An arginine sits on an exposed strand of this target, a serine protease from the Rhizobium/Agrobacterium group, with aromatic side chains close by. An 87-residue minibinder lays its own strand alongside. Every structure and binding effect here is computed, not measured.

The target: MTVKLTKSALAVERIDPPMLKFTDPQEPTIAARCIRPLCFAAPGDEYYGLDGFELTLQDGTVARRYQFGLQGTAVLFQYRGRHFAVFTRHQIATISGETVTAFKDRMDYLVVLMDDGTDSTSIPFNTYLFSPEANEDESDYVIGMVEYEMLPAYSREQFFPVERRLTGRAGDLALASGLPSHLQRMVMENGGMRIHPICKSGDLASRNIFGVLRYPEDAQPLDGMSGGAVFVTRLASDGHSFEIFLDGIIQRGGGGYVRYLGLETILNRIDGHLAERNSRFR

The starting binder: MKLKKLNDAAIENGGKLFLMFKLPNGKVLHAFEVSSDMSPEDQERLRRYFDEAMDELERLAADEENKEKVREFREAIREVMDLIFSL

The predicted pose of the binder on its target:
Amino acid sequence: MTVKLTKSALAVERIDPPMLKFTDPQEPTIAARCIRPLCFAAPGDEYYGLDGFELTLQDGTVARRYQFGLQGTAVLFQYRGRHFAVFTRHQIATISGETVTAFKDRMDYLVVLMDDGTDSTSIPFNTYLFSPEANEDESDYVIGMVEYEMLPAYSREQFFPVERRLTGRAGDLALASGLPSHLQRMVMENGGMRIHPICKSGDLASRNIFGVLRYPEDAQPLDGMSGGAVFVTRLASDGHSFEIFLDGIIQRGGGGYVRYLGLETILNRIDGHLAERNSRFR
Amino acid sequence: MKLKKLNDAAIENGGKLFLMFKLPNGKVLHAFEVSSDMSPEDQERLRRYFDEAMDELERLAADEENKEKVREFREAIREVMDLIFSL
Repeated sequence: MTVKLTKSALAVERIDPPMLKFTDPQEPTIAARCIRPLCFAAPGDEYYGLDGFELTLQDGTVARRYQFGLQGTAVLFQYRGRHFAVFTRHQIATISGETVTAFKDRMDYLVVLMDDGTDSTSIPFNTYLFSPEANEDESDYVIGMVEYEMLPAYSREQFFPVERRLTGRAGDLALASGLPSHLQRMVMENGGMRIHPICKSGDLASRNIFGVLRYPEDAQPLDGMSGGAVFVTRLASDGHSFEIFLDGIIQRGGGGYVRYLGLETILNRIDGHLAERNSRFR
Repeated sequence: MKLKKLNDAAIENGGKLFLMFKLPNGKVLHAFEVSSDMSPEDQERLRRYFDEAMDELERLAADEENKEKVREFREAIREVMDLIFSL
């Protein structure tokens, strides 16, 4: 799909497949649809105890009450025919200061909230991938694998398609997007959930294993942008349209800068996992 | 229902309470936040939303026993809201 830029369009997005378009600079970009709330949702008695409130409904199903809390942002993407969420390790580790085992036990309650404006669903993860690296900054990510069968039909288009290995470069135009928890007021309307994304656009100052986006500093604090995404835009090979790709996962931001982990580190971890599984079944 | 546990949890969590109602398939029926930093306008909007959510759960409840569970829960949370909004 081809998107023509105007002087009023500060954020540029070209989405594959071409059924999406950017038509209103006041709306969140289409790429931001892959930015979802990460939540901790525990059954009642396990943490804040109402006697395990369970309500049997007329159709025989059981509704349950959960205590939940926003844990920032997760980025949803599709890669090699599989569905993933990625977020930073420090989003969930700072609550406990715990060992890896205790950290994993608590992760059983992590979900991503999905909605289409009229229906909302929480999606759990069936498997987590962690970094093998010792460096704290290079290992500050967690990959959650999502079962396709758990996905409501509307959510499939909310996974950003990573079809090619593209990497940002210094000087590239980029967009950072996230859902800082302190700026969200989680209230459902018409079955959907209202969210308030924060978007910043600017140029990449550097791009190694990490990227640094410079944006015009303003009064908007960026505390809590962790787990958000950085997208890069480029003129397509046809010379007339723009491509947008997911370049990485935000680790911190503020003061006119956003630092993120390049997506290739995450994709390499996935590739290693898939290659390991394939060799076991030969 | 244990009102004291909810009050203690809200105090320990800085005057905040987060609730979500889900079905086994993951569908979220209702989710909301009760926070001491809410404006009076937002507090009133939340109270209306909560009452509407409880009305719906009561209508969907399978029998009188389950409808009574909804009524008890509604009153418990109203008391917690009163506490949190007074902070």

Each step edits the parent, the best binder so far.

Binder V28 makes a backbone hydrogen bond to target S120 and rests against S120, T121, M188 and M193. Is V28I harmful or helpful to the complex? Helpful, by prediction, so it is kept. Isoleucine holds the bond and trades target M193 for S122; its extra carbon probably fills the space better.

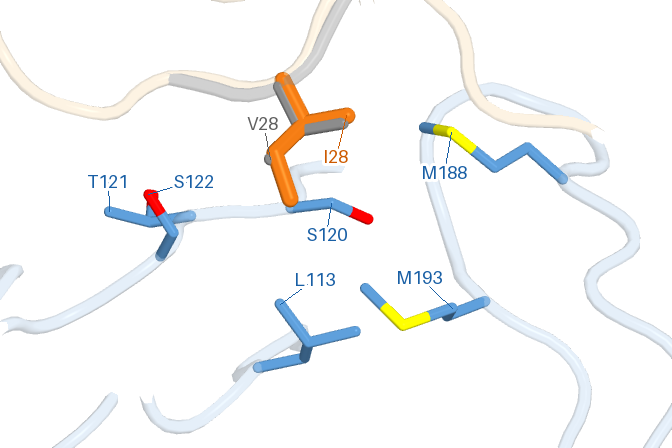
V28I near target S120, T121, S122 and M188, with the old side chain gray, the new one orange and the target blue. Dashes in these pictures mark polar contacts in a single prediction; a bond that most other predictions lack is treated as absent in the text.

Binder K5 forms a salt bridge with target D51, L19 meets target R65, M20 meets target F68 and L113, and F32 grazes the surface. What effect do K5R, L19F, M20L and F32V have? Unfavourable: predicted binding suffers, and the parent stays. R5 gives up the bridge, while L20 exchanges target L113 for Y66. Either loss could matter.

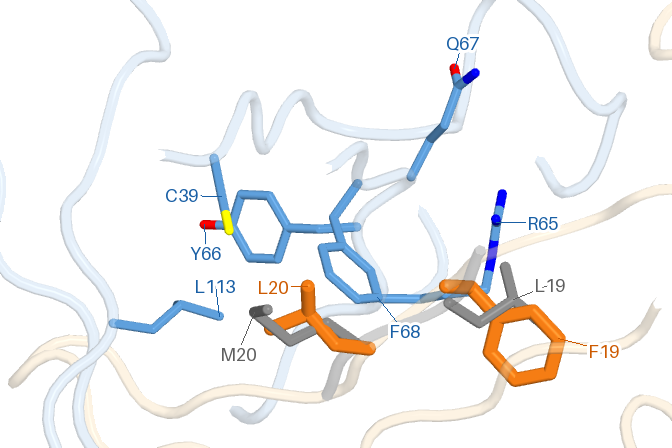
M20L and L19F beside target R65, Y66, F68 and L113.

Binder K2 brushes target D51, while K69 lies against target F53 and bonds to the E54 backbone. What is expected of K2E with K69E? Probably much diminished binding, so both are dropped. The binder shifts, losing bonds to target E54 and S122. Placing acids near acidic target residues may cause repulsion.

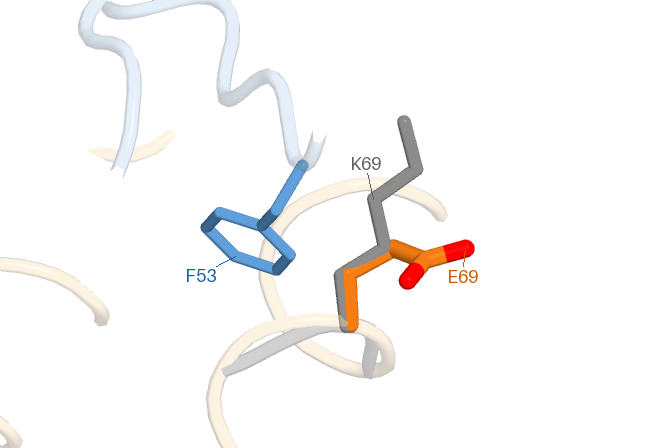
K69E near target F53, with the old binder laid onto the new pose.

Binder L23 touches target A63, L60 bonds backbone to backbone with target Q58, F73 covers target F53 and R65, and E12 has no steady partner. Would E12K, L23E, L60Q and F73M be worth keeping? No, modelled binding declines. E23 leaves target A63 and M73 leaves target R65, suggesting a cost in lost packing.

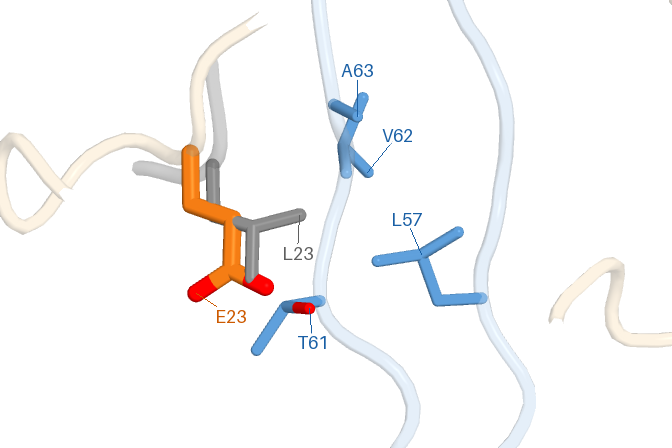
L23E among target L57, T61, V62 and A63.

Binder I28 nestles between target S120–S122 and M188, while E12 remains free. Do E12Q and I28A make the binder less effective? Yes, far less by prediction, and the parent stands. The pose moves, with A28 bonding to target E189 instead of S120. Alanine may be too small to anchor this loop.

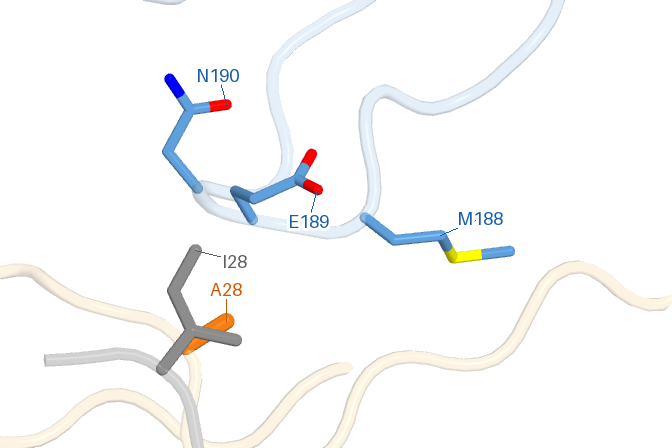
I28A near target M188, E189 and N190, with the old binder overlaid on the new pose.

Binder L19 leans on target R65, H30 skims target M188, E33 pairs with target R185, and L60 bonds to target Q58. Do L19V, H30M, E33V and L60P strengthen or weaken the complex? They are predicted to weaken it and are discarded. V19 no longer reaches target R65, V33 swaps the salt bridge for a backbone bond, and binder F18 loses its bond to target F68. Frayed strand pairing is one plausible cause.

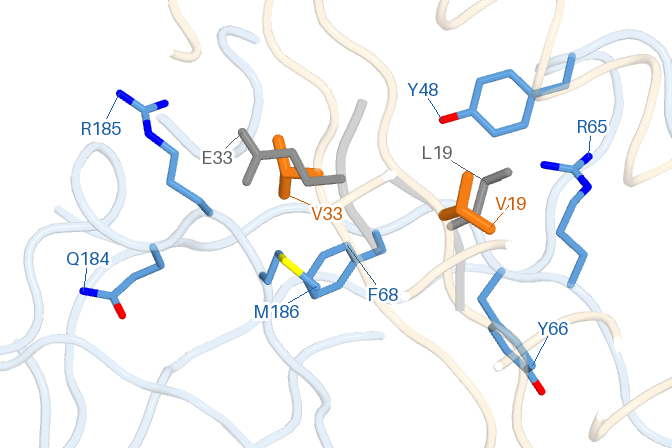
E33V and L19V with target R65, Y66, F68 and R185.

Binder F18 pairs with target F68 and F73 lies over target F53 and R65; R45 and A76 lack steady contacts. Are F18Y, R45E, F73A and A76E harmful or helpful? Helpful in the model, and all four carry forward. Y18 keeps the same partner, A73 still touches target F53, and E76 forms a salt bridge with target R65. That charge pair may outweigh the lost ring, though no edit is tested alone.

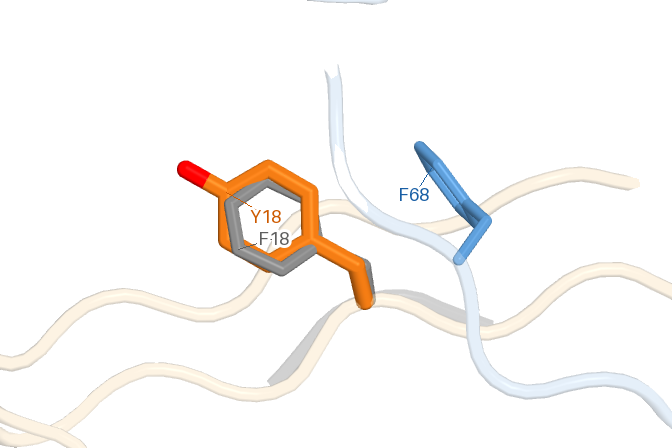
F18Y beside target F68.

Binder I28 sits against target S120–S122 and M188, and E33 engages target R185 and the M186 backbone. How do I28S and E33Q affect binding? Very unfavourably, as computed, so neither stays. S28 retains its backbone bond but sheds its packing, and Q33 loses the salt bridge. As with alanine, position 28 may lack the necessary bulk.

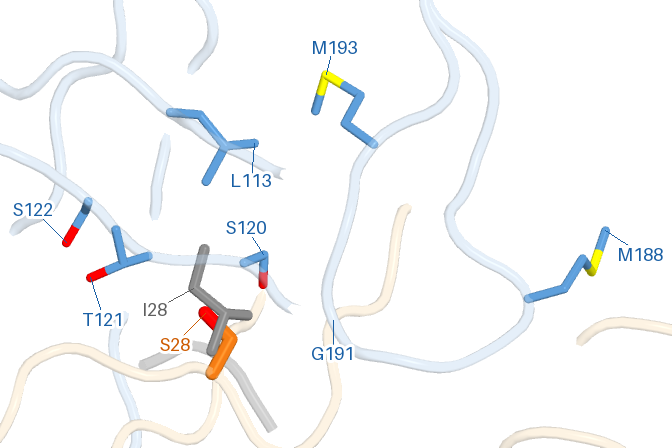
I28S near target S120, T121, S122 and M188.

Binder Y49 only grazes target M188. What should we expect from Y49Q? Probably unchanged binding, which leaves the parent in place. Glutamine brushes target V187 instead, so the position seems peripheral.

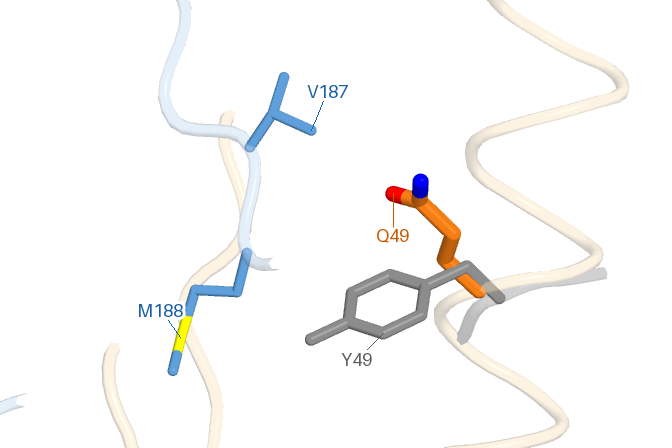
Y49Q beside target V187 and M188.

Binder F21 contacts target F53 and R65, K22 contacts target R64, Y66 and S122, K69 bonds to target E54, and E12 is unengaged. Would E12W, F21W, K22Y and K69V be worth adopting? No, predicted binding declines sharply. The binder cannot be placed reliably, so there are no new contacts to interpret. Larger rings might crowd the paired strand.

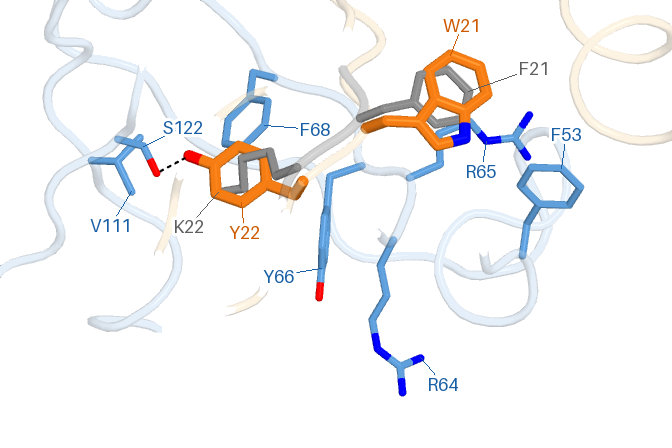
K22Y and F21W with target F53, R64, R65 and Y66.

Binder F21 rests on target F53 and R65, L23 meets target A63, K27 bridges to target D119, and A61's backbone bonds to target Q58. Do F21M, L23M, K27D and A61M leave the binder less effective? Yes, far less in the model, and they are dropped. No dependable arrangement emerges. An aspartate facing target D119 could be repelled, but the cause remains uncertain.

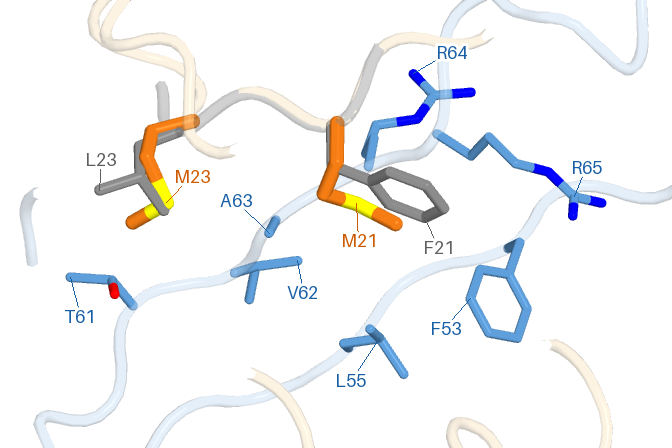
F21M and L23M with target F53, L55, A63 and R65.

Binder A9 touches target Y48, while K22 pairs with target R64, lies along Y66 and bonds to S122. Do A9I and K22M strengthen or weaken the complex? They strengthen it, by prediction, and join the parent. I9 now reaches target L50 too, and M22 keeps target R64 and Y66 without the S122 bond. Added hydrophobic burial probably helps, though the credit cannot be divided.

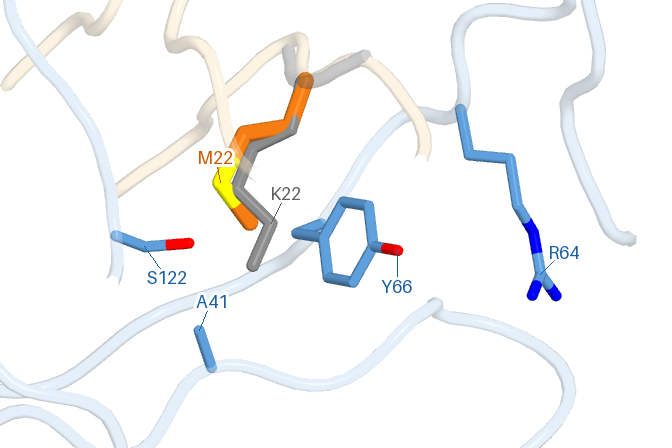
K22M among target A41, R64, Y66 and S122.

Binder A61, in a loop between helices, bonds through its backbone to target Q58. Is A61F harmful or helpful? Very harmful to computed binding, so alanine stays. The ring settles against target L55, T56 and L57, but backbone bonds from binder positions 59, 61 and 62 disappear. Making room for it apparently distorts the loop.

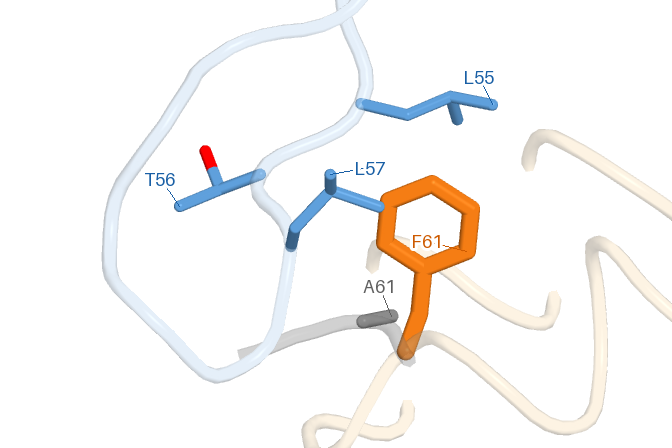
A61F against target L55, T56 and L57.

Binder K2 skims target G49, M22 contacts target R64 and Y66, L60 bonds to target Q58, and E76 pairs with target R65. What is the effect of K2I, M22V, L60R and E76Y? Unfavourable: modelled binding suffers, and the parent remains. V22 keeps both partners, but Y76 loses the salt bridge and binder K4 loses its backbone bond to target G49. Those losses may explain the decline.

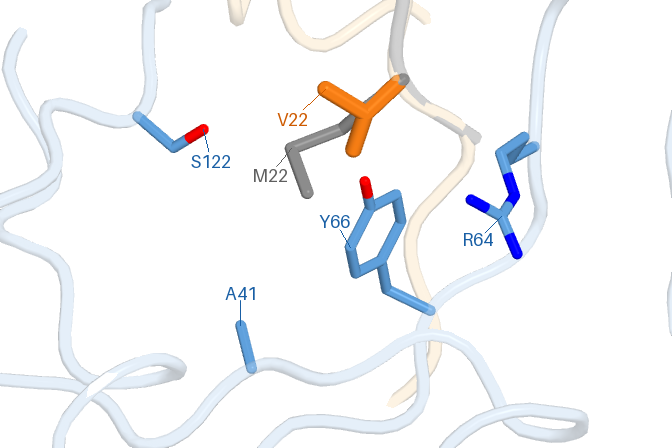
M22V near target A41, R64, Y66 and S122.

Binder M22 pairs with target R64 and lies along Y66. What is the expected outcome of M22F? Probably greatly diminished binding, so methionine stays. F22 holds the same partners, while binder K4 and I9 lose target G49 and Y48, respectively. The local contacts do not explain the drop, though a rigid ring might nudge the binder out of position.

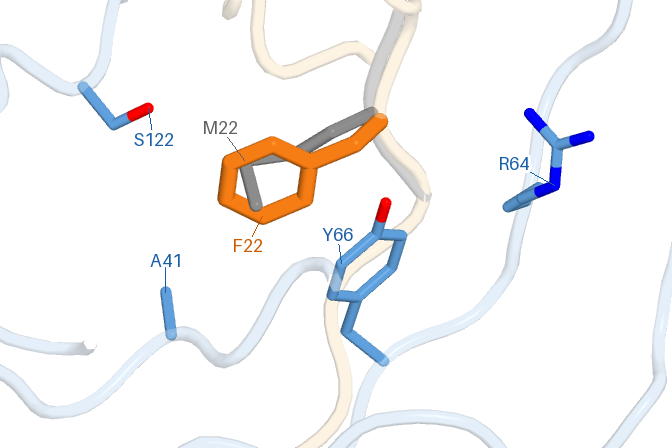
M22F near target A41, R64, Y66 and S122.

The best design carries A9I, F18Y, K22M, V28I, R45E, F73A and A76E. Its interface is confidently modelled, and its predicted binding is far better than the starting binder's.

Its sequence: MKLKKLNDIAIENGGKLYLMFMLPNGKILHAFEVSSDMSPEDQEELRRYFDEAMDELERLAADEENKEKVREAREEIREVMDLIFSL

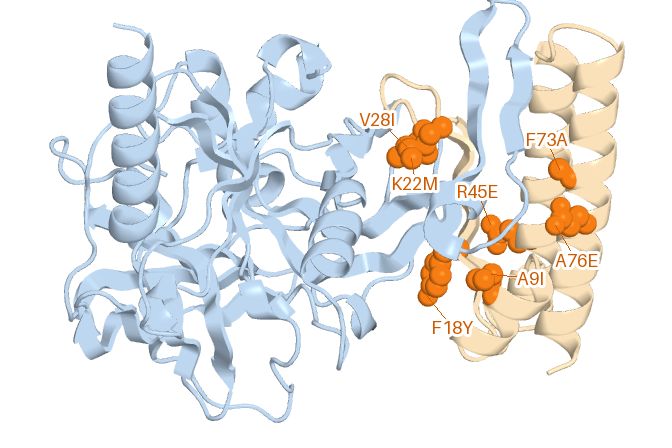
The whole final complex, with the target pale blue, the binder pale orange and the changed side chains as orange spheres.

For this target, the predictions favour a binder strand, positions 18–22, whose backbone pairs with target F68, Y66 and R64. The best version has aromatics at 18 and 21, leucines at 19 and 23, and a flexible methionine at 22. Isoleucine at binder position 28, between target S120 and M188, is the only gain shown in isolation. A larger hydrophobic residue at 9 and a glutamate at 76, facing target R65, also appear in improved designs, though alongside other edits.

The predictions disfavour phenylalanine at binder positions 22 and 61. With less certainty, they also argue against shrinking 28, removing the acid at 33 near target R185, or putting acids at 2, 27 and 69, close to the target's own.